# Antibody Fv variants against a Deferribacterales cation transporter

The starting design is an antibody Fv modelled against a cation transporter from Deferribacterales, possibly just one domain of it. All structures and outcomes here are computed predictions, untested by experiment.

Target: MLEDLIAAKKYVTVAHHVEGRIRLKVDPSVVKDPVSKKLEHISSSLPGVLDTRVNIMARSVVIRYDPNIIDPKTFEKLITTKDTEVCREILKRYEDTYLQS

Starting Fv: VH: DVQLQESGPSLVKPSQTLSLTCSVTGDSVTNGLWSWIRKFPGNRLEYMGYVFYSGRIYYNPSLKSRISITRDTSKNQYYLDLNSVTTEDTATYYCANGQTFYWGQGTLVTVSA VL: DIVLTQSPATLSVTPGNSVSLSCRASQSVRQYLHWYQQKSHESPRLLIKAADSLESGIPSRFSGSGSGTDFTLSINSVETEDFGMYFCQQNVKLPWTFGGGTKLEIK

Numbering runs sequentially along each chain rather than by an antibody scheme. Binder residues carry VH or VL, and residues without a prefix are the target's.

CDR-H2 and CDR-L3 sit against the target's C-terminal helix, around E95, D96, Y98 and L99. CDR-H1 reaches M1 and D4, while CDR-H3 rests on H41 and S45. CDR-L1 and CDR-L2 cover a strand-and-loop patch that includes L50, R64 and D66. Each variant is compared with the parent, the best design so far.

## 1. VH Y53R/Y102N with VL Q31L

VH Y53R/Y102N with VL Q31L is predicted to weaken binding. In the parent, VH Y53 lies against M1, VH Y102 grazes H41 and VL Q31 rests on L50. The variant cannot be placed reliably, so its new contacts are unknown. Trading a ring for a charge beside methionine may contribute.

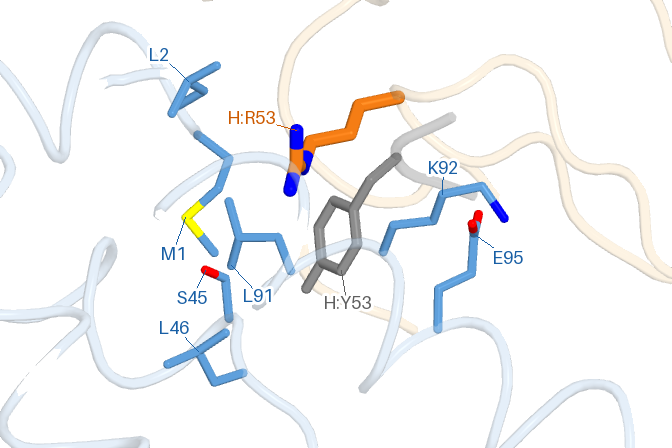
VH Y53R overlaid on the parent's pose near M1, L91 and E95, with the old side chain gray, the new one orange and target residues blue. Only one of the repeated predictions is pictured each time, with dashes for its possible hydrogen bonds; the text counts only contacts that most of the models share.

## 2. VH N31M/Y53K/R56F

Here's what VH N31M/Y53K/R56F does in the model: it lowers affinity. Methionine cannot reproduce VH N31's hydrogen bonds to D4 and the M1 backbone, and phenylalanine cannot form VH R56's salt bridge to D96. VH Y53 also loses its ring. The pose is uncertain, and no single swap can be blamed.

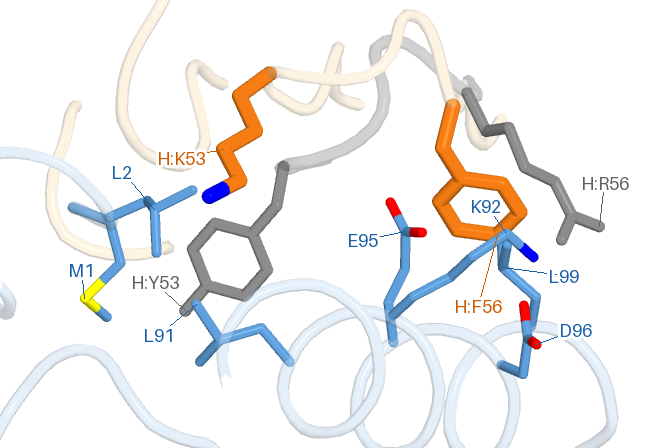
VH R56F and Y53K overlaid on the parent's pose near M1, D96 and L99.

## 3. VH Y53N/Y58F with VL S53T

For VH Y53N/Y58F with VL S53T, the computed verdict is detrimental. Two swaps are conservative: VH Y58F keeps the ring that meets L99, and VL S53T keeps a hydroxyl for R64. VH Y53N offers M1 less surface and is the likelier suspect, though no dependable pose confirms it.

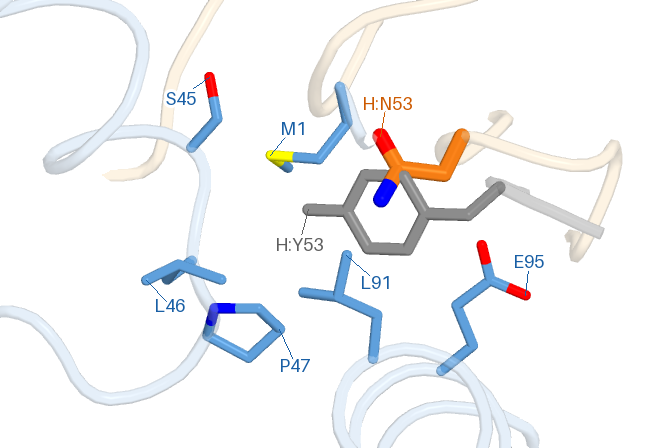
VH Y53N near M1, L46 and L91.

## 4. VL R30F/Q31E/V92S

VL R30F/Q31E/V92S weakens predicted binding and leaves the pose unresolved. The swaps remove VL R30's salt bridge to D66 and put an acid next door, plausibly a poor match for that aspartate. VL V92 only brushes Y98 in the parent.

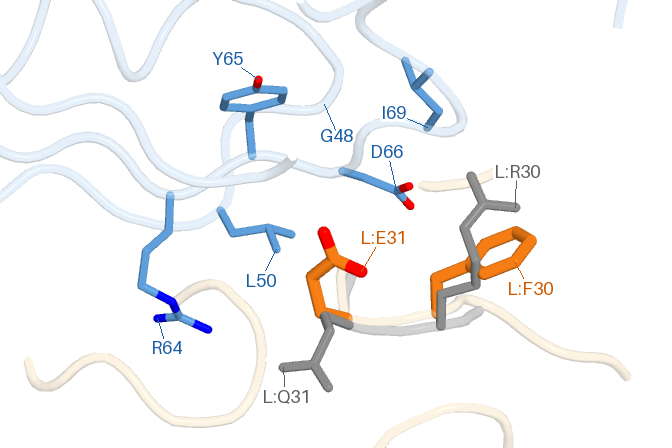
VL R30F and Q31E overlaid on the parent's pose near L50, R64 and D66.

## 5. VH Q99S with VL R30Y

VH Q99S with VL R30Y lowers this binder's expected affinity. Serine may be too short to reach S45 as VH Q99 does, and tyrosine lacks the charge that pairs VL R30 with D66. Without a trustworthy pose, both explanations are tentative.

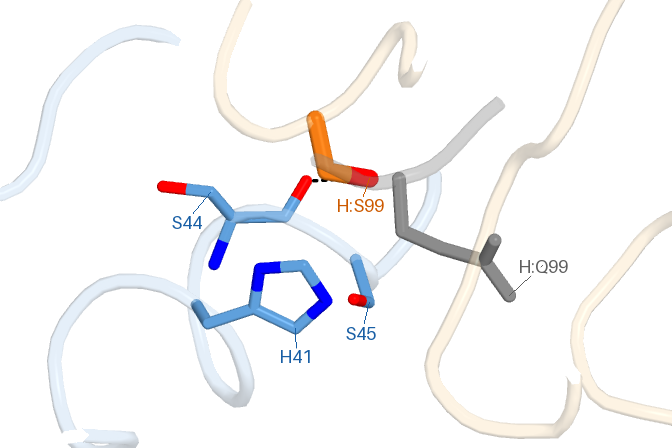
VH Q99S near H41, S44 and S45.

## 6. VH R56P/Y102N with VL D52M

VH R56P/Y102N with VL D52M comes out as detrimental in the prediction. The swaps remove the charges that pair VH R56 with D96 and VL D52 with R64, and proline may distort CDR-H2. The model settles on no clear placement.

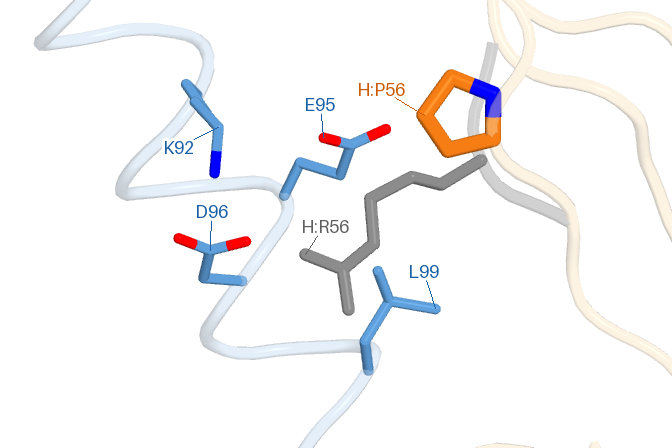
VH R56P overlaid on the parent's pose near K92, D96 and L99.

## 7. VL L54F/L94F

VL L54F/L94F is expected to weaken binding. VL L54 bonds to R53 through its backbone, which phenylalanine could also do, while VL L94 nestles against Y98 and L99. The larger rings may fit poorly, but the pose is too uncertain to tell.

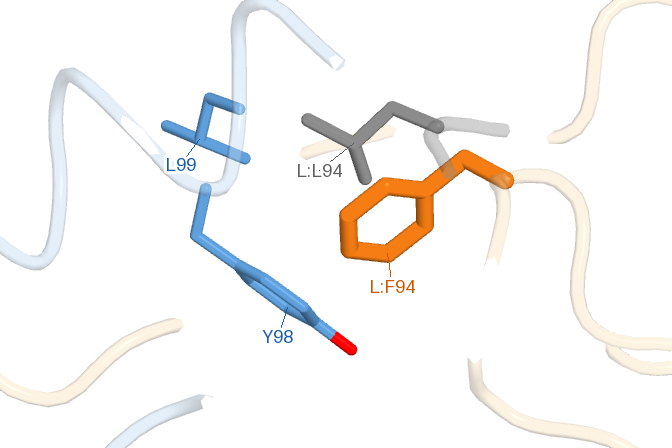
VL L94F beside Y98 and L99.

## 8. VH R56K with VL K49D

Modelling VH R56K with VL K49D gives lower affinity and no reliable pose. Lysine preserves the positive charge facing D96. The framework swap is harsher, replacing VL K49's salt bridge to E40 with a potential repulsion between acids.

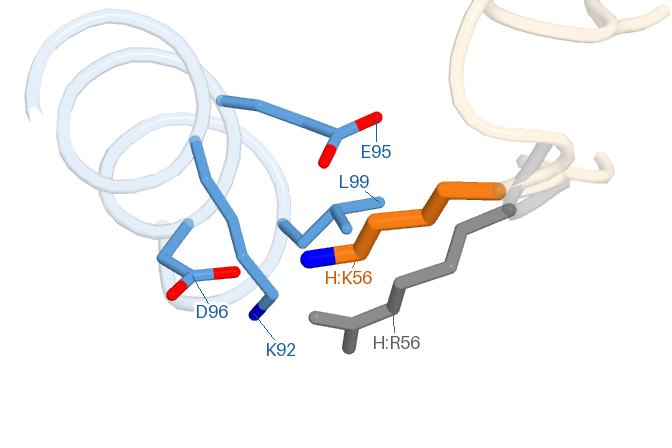
VH R56K overlaid on the parent's pose near K92, D96 and L99.

## 9. VH F52N/S54I with VL D52Y

The predicted verdict on VH F52N/S54I with VL D52Y is detrimental. The variant gives up the VH F52 ring that covers E95, Y98 and L99, the VH S54 hydroxyl that bonds to E95, and VL D52's charge pair with R64. Its placement is unclear, and any of these losses could matter.

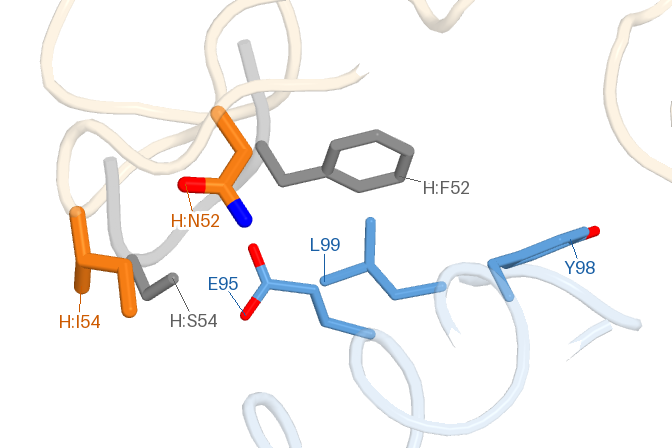
VH F52N and S54I overlaid on the parent's pose near E95, Y98 and L99.

## 10. VH S54K with VL Q31Y/K49R

VH S54K with VL Q31Y/K49R weakens modelled binding. On paper, lysine suits E95, tyrosine could cover L50 and arginine still complements E40. All three are larger than the residues they replace, so crowding is possible, but no firm pose emerges to explain the result.

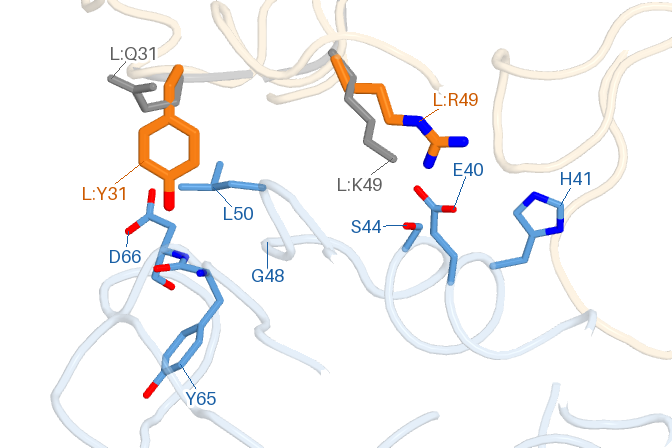
VL K49R and Q31Y overlaid on the parent's pose near E40, L50 and D66.

## 11. VH Y58S with VL Y32F/S53E

VH Y58S with VL Y32F/S53E lowers predicted affinity. VL Y32 loses the hydroxyl that bonds to D66 and the G48 backbone, and VH Y58 loses its ring beside L99. VL S53E brings an acid near D51 as well as R64. The pose is doubtful, so the cause stays open.

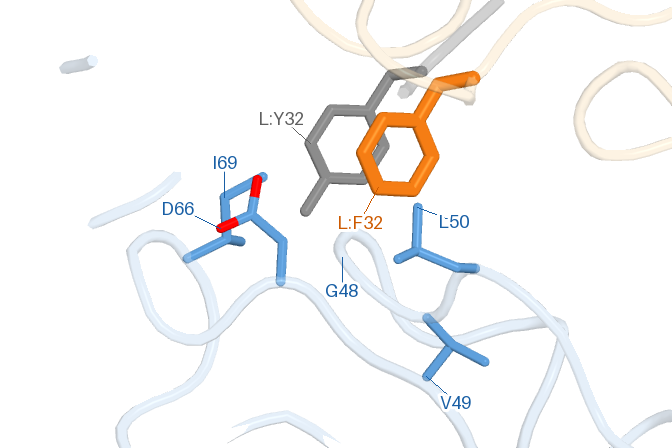
VL Y32F near G48, L50 and D66.

## 12. VL D52S/L94K/P95H

For VL D52S/L94K/P95H, the computed verdict is strongly beneficial. VL K94 retains the leucine's contact with Y98 and L99, and adds hydrogen bonds to the L99 backbone and, through its own backbone, to S101. A long hydrocarbon stem with a charged tip plausibly suits this helix end, where carbonyls are exposed. Nearby, the VL K93 backbone now bonds to Y98.

Neither VL S52 nor VL H95 holds a steady contact, though either could act indirectly. The gain comes despite losing the R64 salt bridge and the CDR-H3 contacts with H41 and S45. This variant becomes the parent.

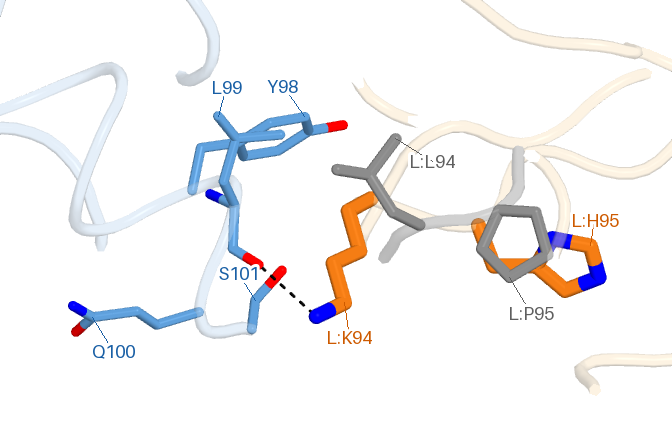
VL L94K and P95H near Y98, L99 and S101.

## 13. VH R56K with VL V92A/K94L

VH R56K with VL V92A/K94L is predicted to weaken binding sharply. VH K56 keeps the D96 salt bridge and L99 contact, though it sits near the like-charged K92. VL A92 loses a marginal touch on Y98. Restoring VL L94 removes the bonds to L99 and S101, which supports their importance without isolating it. The parent stays.

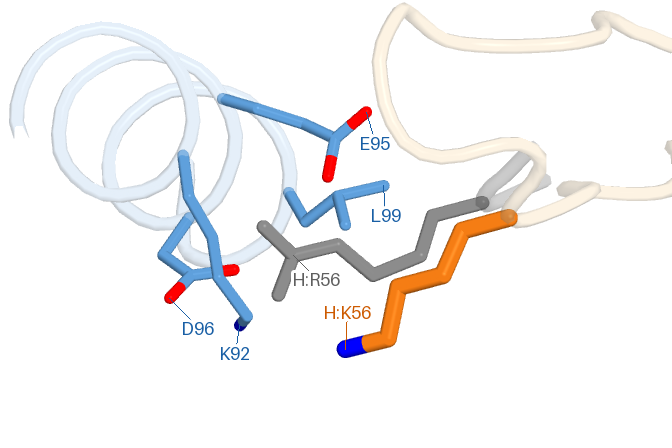
VH R56K near K92, D96 and L99.

## 14. VH Y58N with VL R30H/Y32N

VH Y58N with VL R30H/Y32N raises modelled affinity substantially. VH N58 still touches L99. VL H30 trades the D66 salt bridge for a hydrogen bond and also meets N68. VL N32 keeps a bond to D66 while giving up the tyrosine's broad contact with G48, L50 and I69.

New hydrogen bonds join VL Q31 to R64 and VH Y53 to E95, and VH L33 reaches P47. Smaller side chains may let the Fv seat better. All three swaps pass into the new parent.

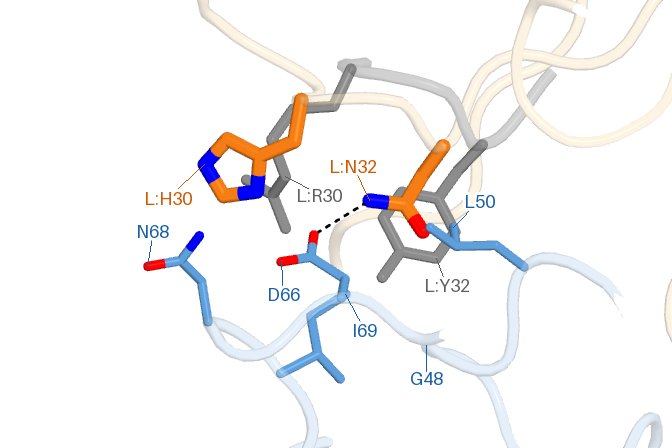
VL Y32N and R30H near L50, D66 and N68.

## 15. VH L33Q with VL K94Y/W96L

The prediction rates VH L33Q with VL K94Y/W96L as strongly detrimental. VL Y94 still lies against Y98, L99 and S101 but lacks the lysine's hydrogen bonds. VL L96 cannot donate the tryptophan's bond to Y98, and VH Q33 loses the nonpolar contact with P47. Covering the helix end without bonding to it appears insufficient, although the three effects cannot be separated.

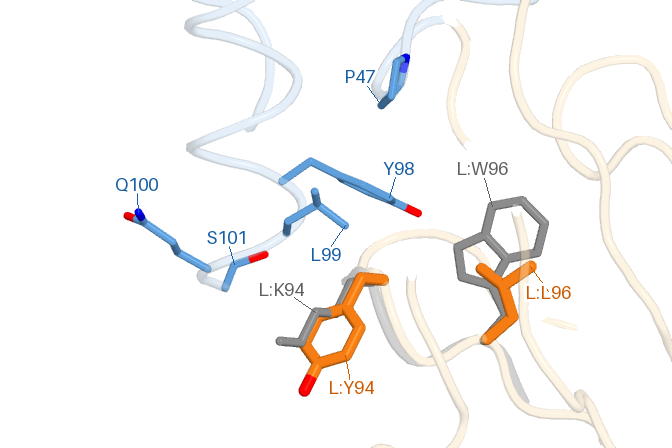
VL K94Y and W96L near Y98, L99 and S101.

## 16. VH N31D with VL N32G/V92G

VH N31D with VL N32G/V92G has essentially no effect on predicted binding. VH D31 keeps the bond to the M1 backbone but faces D4 with a like charge. VL G32 and VL H30 make no hydrogen bonds to D66, while VL G92 remains peripheral. New contacts with H41, S44 and S45 may compensate. The parent is retained.

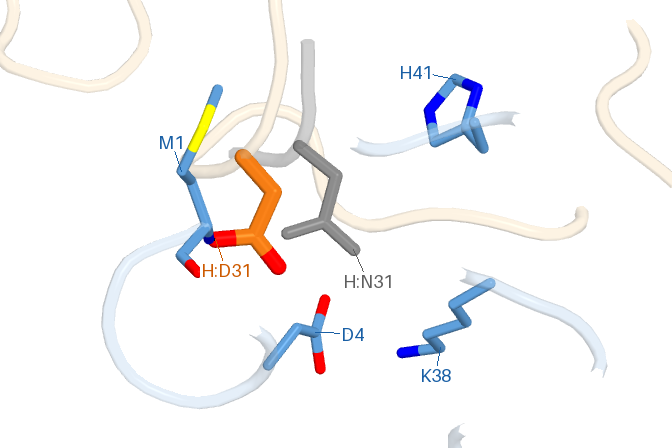
VH N31D near M1, D4 and K38.

## 17. VL H30R/K94R

VL H30R/K94R raises this binder's computed affinity. VL R30 restores the D66 salt bridge and keeps the N68 contact. VL R94 preserves the lysine's interactions at the helix end. VH F52 gains contact with Y94, and VH Y53 shifts its hydrogen bond from E95 to the L91 backbone. The restored charge pair is a plausible contributor, and both swaps carry forward.

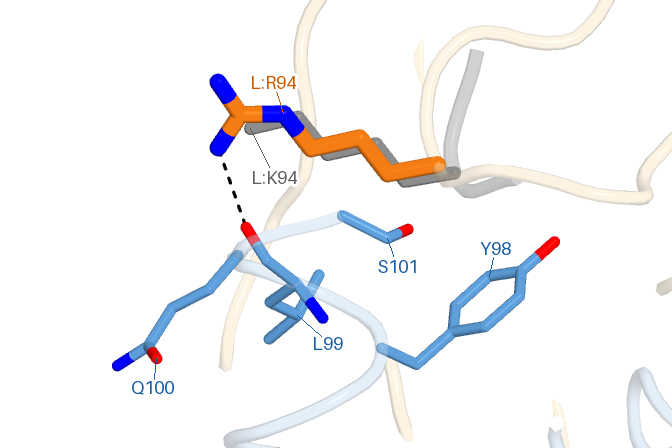
VL K94R beside Y98, L99 and S101.

## 18. VH F52Y/Y102T with VL N91E

For VH F52Y/Y102T with VL N91E, the predicted verdict is strongly detrimental, and the pose becomes unreliable. VH F52 sits among Y94, E95, Y98 and L99, where an added hydroxyl may not fit. VH T102 lacks the ring that meets H41. VL N91E adds a charge where the backbone bonds to Y98. Any of these could be responsible.

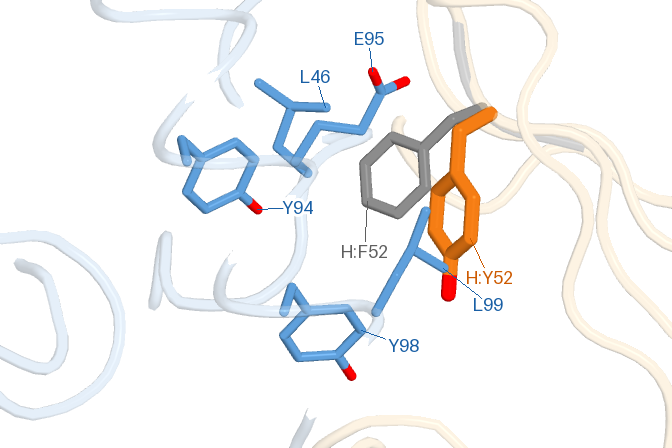
VH F52Y overlaid on the parent's pose near Y94, E95, Y98 and L99.

## What this target wants from a binder

The best design is variant 17, which carries VH Y58N and VL Y32N/D52S/L94R/P95H. It is predicted to bind far better than the start, with a confidently modelled interface.

Final Fv: VH: DVQLQESGPSLVKPSQTLSLTCSVTGDSVTNGLWSWIRKFPGNRLEYMGYVFYSGRINYNPSLKSRISITRDTSKNQYYLDLNSVTTEDTATYYCANGQTFYWGQGTLVTVSA VL: DIVLTQSPATLSVTPGNSVSLSCRASQSVRQNLHWYQQKSHESPRLLIKAASSLESGIPSRFSGSGSGTDFTLSINSVETEDFGMYFCQQNVKRHWTFGGGTKLEIK

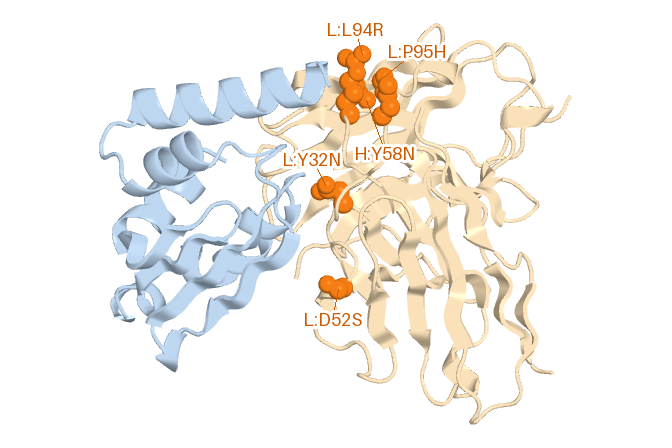
The final complex, with the target pale blue, the binder pale orange and side chains that differ from the start as orange spheres.

The predictions favor a close grip on the C-terminal helix. At its end, VL position 94 does best with lysine or arginine, which both cover Y98 and L99 and bond to the backbone. VL W96 donates a hydrogen bond to Y98. Along the helix, the favored set is aromatic VH F52 and VH Y53, small polar VH S54 at E95, and basic VH R56 at D96.

Around D66, the predictions favor arginine at VL position 30 and accept a small residue at VL position 32. VL Q31 and VL S53 supply neutral hydrogen bonds to R64, so the VL D52 salt bridge appears dispensable. VH L33 provides a nonpolar partner for P47, and VH position 58 needs no ring.

Swaps to avoid, on these predictions, include leucine or aromatics at VL position 94, aromatics at VL position 30, and replacements for VH F52 or VH Y53. Every variant combines several swaps, so these single-position preferences remain inferences.